Biochemist: The target is an acyl carrier protein from Ruminococcus: MEKKLIDEKLRKILKDNTLMALCDENVKESSDLVEDLGLDSLTLVSFISDVEDELDIEFELDELSTDIIGKYGSLLELAENKINNKE

The starting design is a 92-residue minibinder: MKKNESEEEAKAIKKLMRQLRIQAVLMAQEAEELDEDDAEEMVKEIFEALKKRAEKRLKAKGLDNEAIIEALMKAAREFFKRIWRKRKKKNQ

The predicted pose of the binder on its target:
Amino acid sequence: MEKKLIDEKLRKILKDNTLMALCDENVKESSDLVEDLGLDSLTLVSFISDVEDELDIEFELDELSTDIIGKYGSLLELAENKINNKE
Amino acid sequence: MKKNESEEEAKAIKKLMRQLRIQAVLMAQEAEELDEDDAEEMVKEIFEALKKRAEKRLKAKGLDNEAIIEALMKAAREFFKRIWRKRKKKNQ
């Protein structure tokens, strides 16, 4: 799956988990999901859970950290790696 | 047993399991500096919020399986304790 398609899917999932329509212009590779986009703890978990479900992937324990899943660019790269390495 | 109803229930339970797993891992990181009593209190509050959201979603679909939900909550609390204690031991 191409990175652009994964990016589009992640942006849709993010919009579905928030009440604001700020994802397109306000969501950058460097965006922090909590500090920049304002997700609270439960919303972040719901978003990551929906990413796993929609893309049919499962993040490992050492991948579930705010340093990785809390930054949009890092999350996008992780999701791409999980999809492309999925068997 | 109705196939569609069972499939919807399994899907909702899988979603709750994913959320509890992710939340447990993130809270174990966040609670690393807390003592055991404070860590358990933090988990209780957040897990209760997840439980209530899951119960609301299931009831909106006409599904109600308190026994399975309680089993999942118990398993999630044990999973959190195991991860959190591992992190504490590593940081001795």

Where do they meet?

Structural biologist: Every structure and outcome here is computed, and none is measured. The binder's first helix lays Ile22, Val25 and Leu26 across a hydrophobic patch formed by target Val45, Ile48, Leu64 and Ile69. Binder Lys15, Arg18 and Arg21 meet an acidic edge of target Asp50, Glu52, Asp53 and Glu58. From the second helix, binder Leu50 and Arg53 touch target Leu42.

Biochemist: How does E40A compare with the starting design in affinity?

Structural biologist: It is predicted to fall short. Position 40, in the binder's second helix, makes no lasting target contact as either residue. Binder Arg21 and Gln29 lose hydrogen bonds to the target's backbone, though Gln29 finds another, so any effect seems indirect. The start remains the current lead.

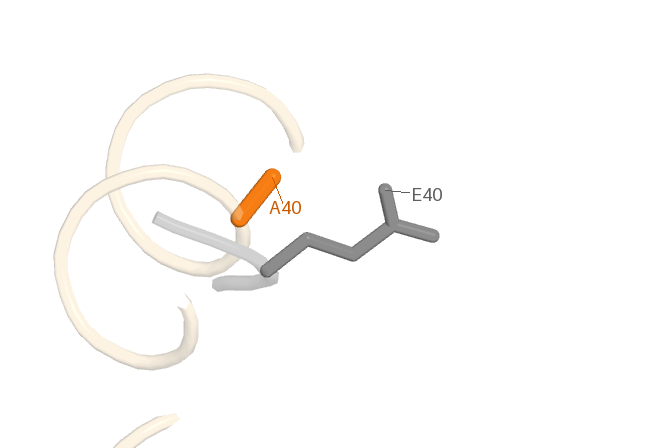
E40A has no target residue close enough to draw; close-ups show old side chains in gray, new ones in orange and target residues in blue. In every panel, a dashed line is a polar contact in that particular model; only those that persist from model to model count as bonds in the text.

Biochemist: Does R18I+R21K+F79W improve or worsen binding?

Structural biologist: It worsens predicted binding greatly, leaving no reliable placement. In the lead, both arginines form salt bridges with target Glu52 and hydrogen bonds to the target's backbone. Isoleucine can do neither, and lysine offers fewer hydrogen-bond donors. That may explain it, but third-helix Phe79 changes too, so no edit can be singled out.

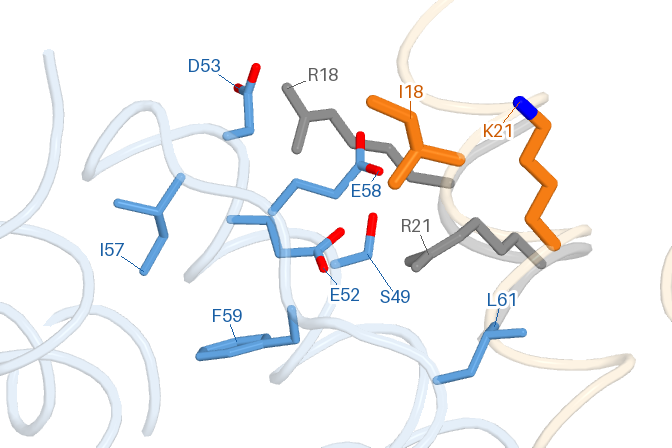
R18I and R21K, overlaid on the lead's pose, with target Glu52, Asp53, Glu58 and Phe59.

Biochemist: Does I22V+L26I+A49G cost us anything?

Structural biologist: Yes, some binding is lost in the model. The shorter Val22 keeps target Val45, Ile48 and Ser49 but no longer reaches Leu64. Ile26 keeps target Ile69 but loses Ser65, and Gly49 gives up a faint contact with target Leu42. Together they probably fill the surface less well.

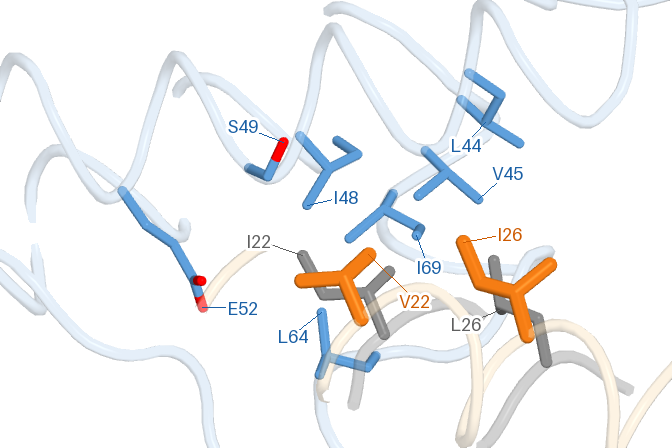
I22V and L26I with target Val45, Ile48, Leu64 and Ile69.

Biochemist: Is L26K likely to make the binder stickier?

Structural biologist: No, it is predicted to be far less sticky, with no dependable bound arrangement. Binder Leu26 rests against target Ser65 and Ile69, and lysine presumably brings a charge where a nonpolar side chain fits better.

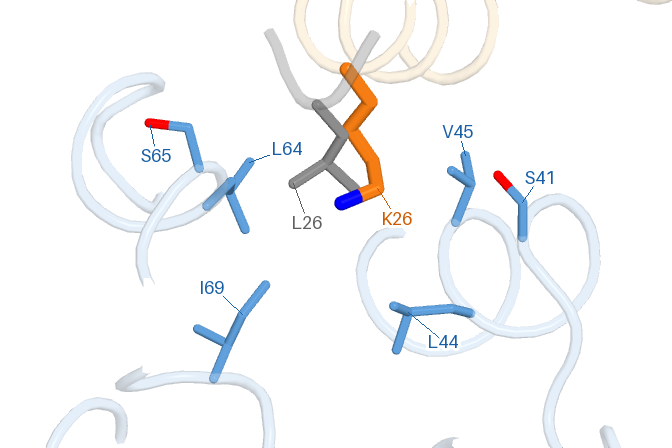
L26K with target Leu64, Ser65 and Ile69.

Biochemist: Is binding enhanced by F79H?

Structural biologist: No, the prediction has it diminished. Binder Phe79 only grazes target Leu61, and the smaller, more polar histidine loses that touch. Binder Gln29 also loses its hydrogen bond to the backbone of target Leu64. The phenylalanine may help support the binder's fold, though the contacts cannot establish that.

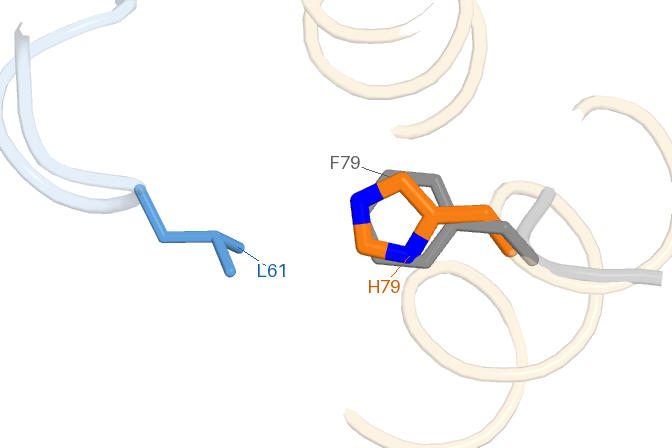
F79H with target Leu61.

Biochemist: Is R18L+I22T+R53Y an upgrade?

Structural biologist: No, a large predicted downgrade, and the complex becomes too uncertain to read. Leu18 cannot form a salt bridge, Thr22 puts a hydroxyl where isoleucine meets target Val45 and Ile48, and Tyr53 sets a ring where arginine meets target Leu42. Any of them could contribute.

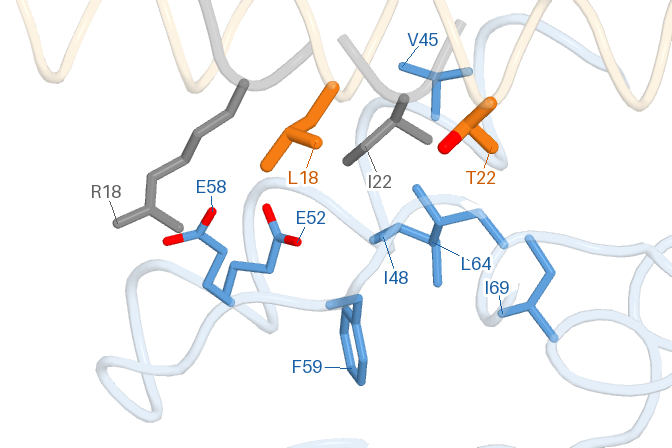
R18L and I22T with target Val45, Ile48, Glu52 and Leu64.

Biochemist: How does L26R compare with the current lead?

Structural biologist: It falls short in the model. Binder Arg26 hydrogen-bonds to target Thr66 and the backbone of Leu64 and Ser65, but leucine's contact with Ile69 is gone. Salt bridges also rearrange along the acidic edge. The new bonds may be why arginine fares less badly than lysine, yet neither seems to replace the hydrophobic contact.

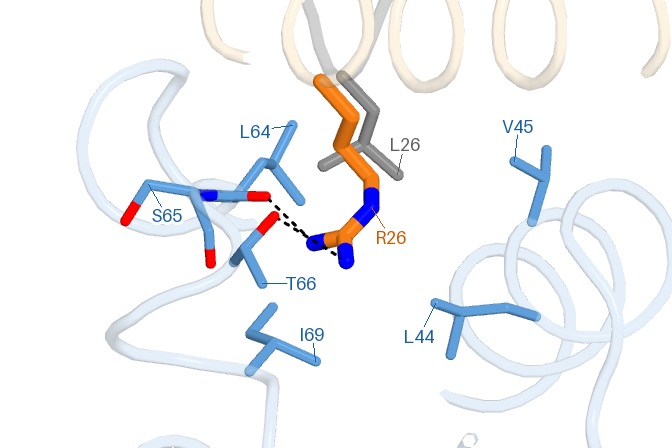
L26R with target Leu64, Ser65, Thr66 and Ile69.

Biochemist: Can you tell me whether R53M improves or worsens binding?

Structural biologist: It is expected to worsen it. Binder Arg53 lies against target Leu42, whereas methionine makes no lasting contact. Binder Leu50 also leaves Leu42, and Arg21 loses its salt bridge with target Glu58. A more hydrophobic side chain apparently does not guarantee better packing.

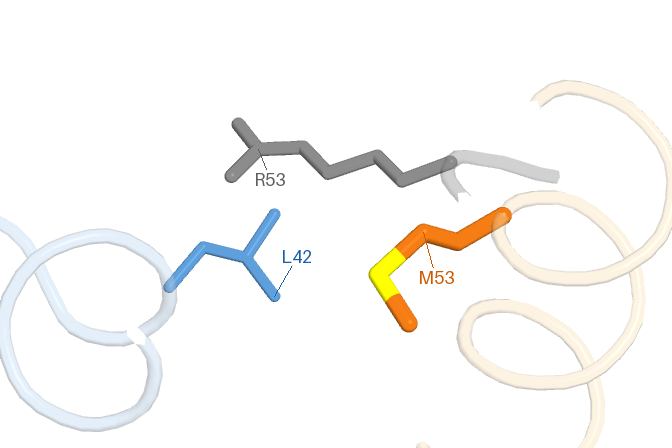
R53M with target Leu42.

Biochemist: Does R53Y on its own cost us binding?

Structural biologist: Yes, the predicted loss is large. Tyrosine still touches target Leu42, and binder Ile83 picks up target Leu61. However, binder Arg21, Ile22 and Leu26 lose packing against target Glu58, Leu64 and Ser65, respectively. The rigid ring may shift the binder and loosen its first helix.

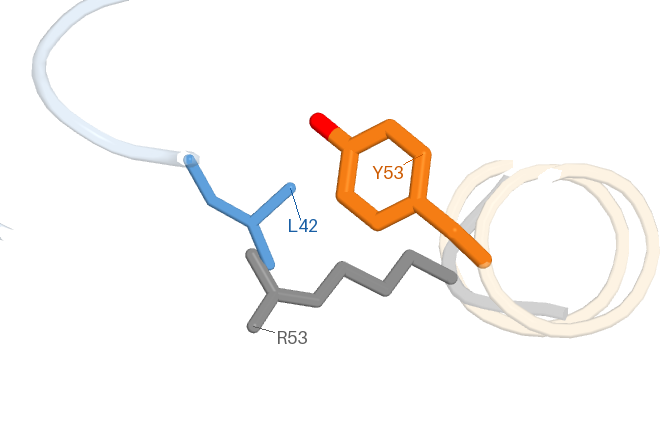
R53Y with target Leu42, the earlier binder overlaid on the variant's pose.

Biochemist: Is R21F+L26G+R53K likely to be stickier?

Structural biologist: No, far less sticky by prediction, with no trustworthy placement. Phe21 cannot pair with target Glu52 and Glu58, Gly26 has no side chain to offer target Ile69, and Lys53 alters a partner of target Leu42. Their separate effects are unknown.

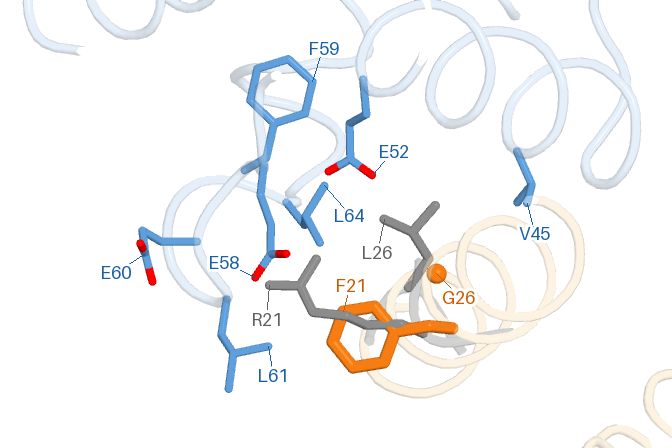
R21F and L26G, overlaid on the lead's pose, with target Glu52, Glu58 and Leu64.

Biochemist: Is binding enhanced by I46T?

Structural biologist: No, predicted binding is essentially unaltered. Ile46, in the binder's second helix, just brushes target Leu42, and threonine loses that contact, which appears to matter little. We still keep the starting design.

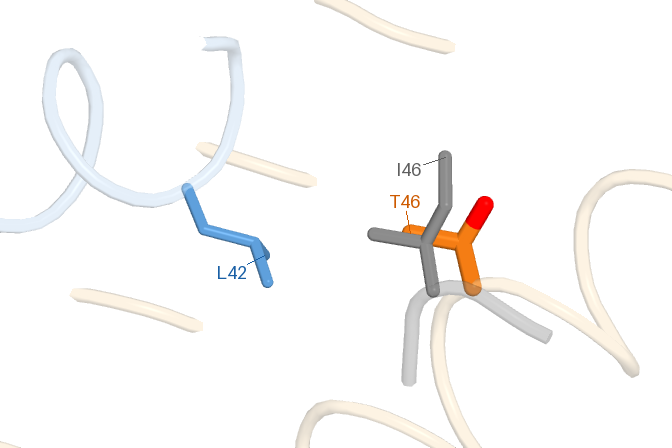
I46T with target Leu42.

Biochemist: Is Q23M an upgrade?

Structural biologist: Yes, a predicted upgrade. In the binder's first helix, Gln23 touches only target Val45. Methionine keeps that contact and also reaches target Ser41 and Leu42. Its flexible, nonpolar side chain probably suits the exposed valine and leucine better than an amide does. This variant becomes the current lead.

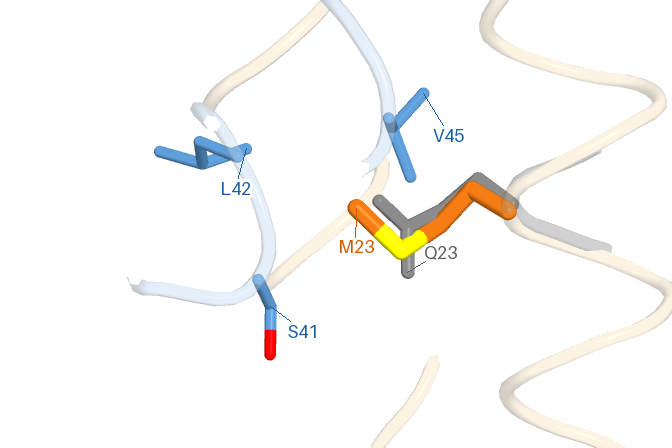
Q23M with target Ser41, Leu42 and Val45.

Biochemist: How does adding Q19L compare with the current lead?

Structural biologist: Its computed affinity falls far short. Like glutamine, binder Leu19 touches target Val45, and it adds Ser49. But binder Ile22 loses target Leu64, Met23 loses Ser41, and Ala49 loses Leu42, despite new hydrogen bonds elsewhere. The branched, nonpolar side chain may unsettle the neighboring packing.

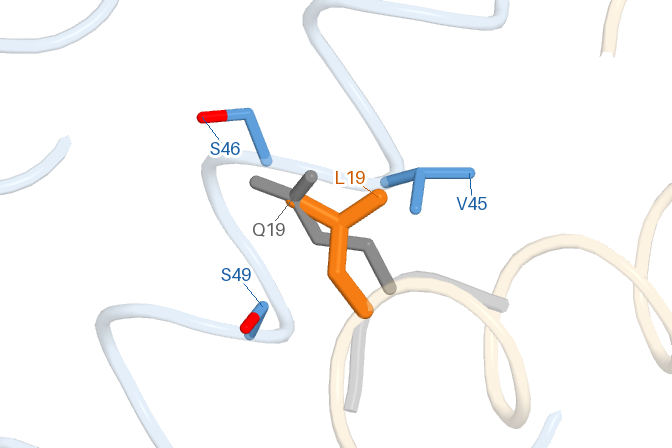
Q19L with target Val45, Ser46 and Ser49.

Biochemist: Does Q19E+E55L+A67G improve or worsen binding?

Structural biologist: It improves predicted binding. Binder Glu19 keeps target Val45 and adds Ser46, while positions 55 and 67, in the second and third helices, make no lasting target contact before or after. Binder Lys15 gains a hydrogen bond to target Ser46, and Arg53 gains one to the backbone of Leu42, although Arg18 lets go of target Glu52. A polar residue may suit position 19 beside the serines, but none of these edits is isolated. All three join Q23M in the current lead.

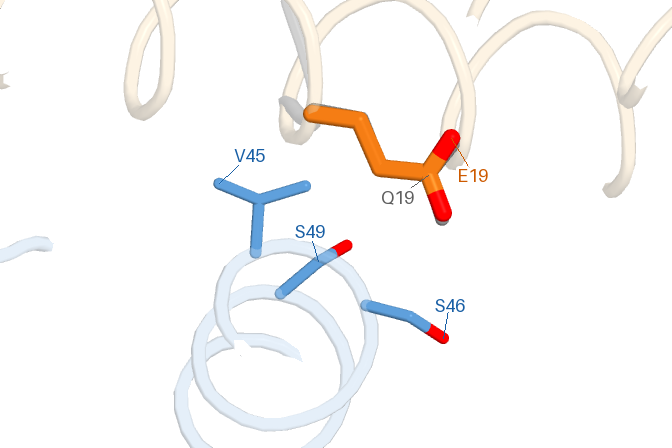
Q19E with target Val45, Ser46 and Ser49.

Biochemist: Does R21W+I22V+F79H cost us anything?

Structural biologist: Yes, a great deal of predicted binding, and no convincing complex emerges. Tryptophan cannot keep Arg21's salt bridges to target Glu52 and Glu58, valine shortens a central hydrophobic side chain, and F79H already fares worse alone. The loss could be shared among them.

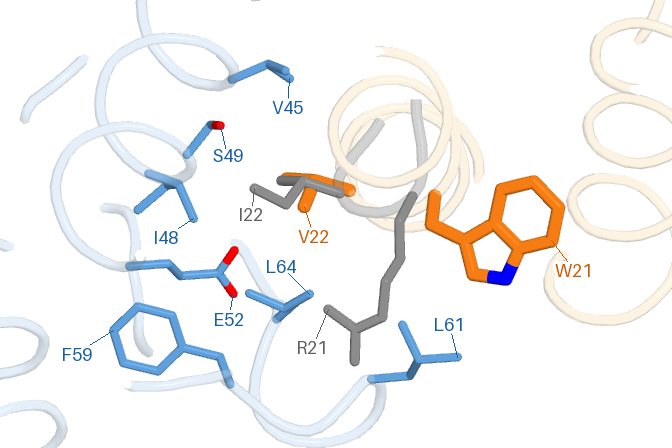
R21W and I22V with target Val45, Ile48, Glu52 and Leu64.

Biochemist: Is M42L likely to make the binder stickier?

Structural biologist: No, the model suggests it is about unchanged. Neither side chain at this position in the binder's second helix holds a target contact, and both are nonpolar and similar in size. The edit is not carried forward.

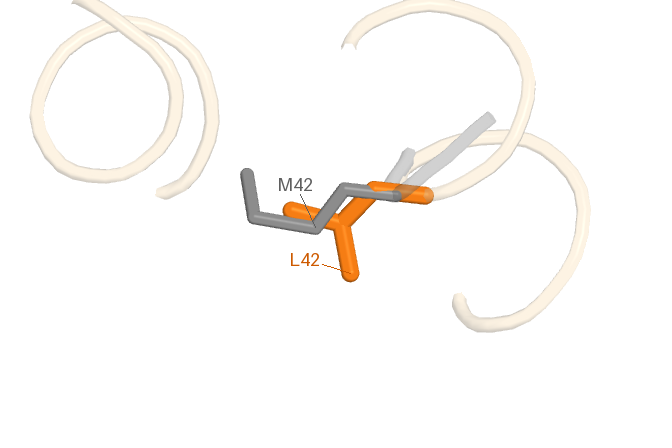
M42L, with no target residue close enough to draw.

Biochemist: Is binding enhanced by R18S+R21V+L50K?

Structural biologist: No, it is sharply diminished in the prediction, and the binder's placement is uncertain. In the current lead, Arg18 pairs with target Asp53, and Arg21 with Glu52 and Glu58. Serine and valine are short and uncharged, while Lys50 brings a charge beside target Leu42. Each is a plausible cause.

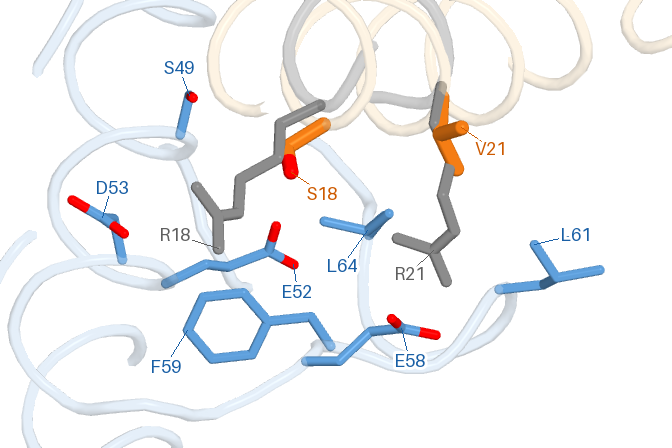
R18S and R21V, overlaid on the lead's pose, with target Glu52, Asp53 and Glu58.

Biochemist: Which design is best overall?

Structural biologist: The one carrying Q19E+Q23M+E55L+A67G, which has a confidently modelled interface and is predicted to bind far better than the start.

Its sequence is: MKKNESEEEAKAIKKLMRELRIMAVLMAQEAEELDEDDAEEMVKEIFEALKKRALKRLKAKGLDNEGIIEALMKAAREFFKRIWRKRKKKNQ

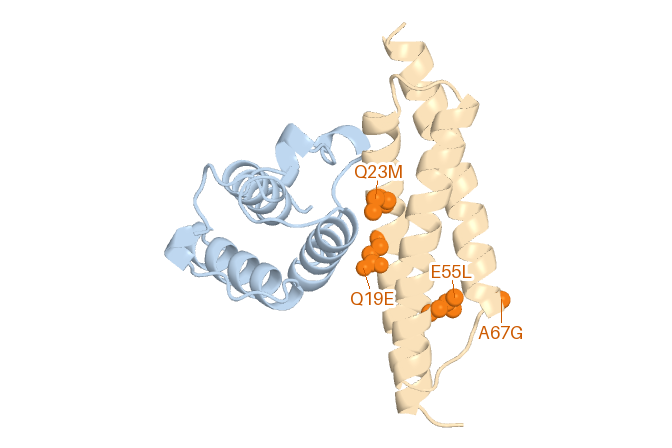
The final complex, with the target in pale blue, the binder in pale orange and side chains that differ from the start as orange spheres.

Biochemist: So what does this target want from a binder?

Structural biologist: The predictions favor a helix with a hydrophobic center and a basic flank. At the center, binder Ile22 covers target Val45, Ile48 and Leu64, Val25 meets Leu61 and Leu64, and Leu26 reaches Ile69. Met23 extends that surface to target Ser41 and Leu42, and is the only edit predicted to help on its own.

On the flank, binder Lys15, Arg18 and Arg21 pair with the target's acidic residues. Every variant replacing Arg18 or Arg21 fares far worse, though always with other edits present. Polar side chains appear to suit the margins, with Glu19 beside target Ser46 and Gln29 bonding to the backbone of Leu64. In the second helix, Ala49, Leu50 and Arg53 gather around target Leu42.

The predictions argue against a positive charge at binder position 26, leucine at 19, methionine or tyrosine at 53 and, less directly, shrinking the central hydrophobic side chains. They also favor keeping Glu40 and Phe79, even though these make little or no contact with the target.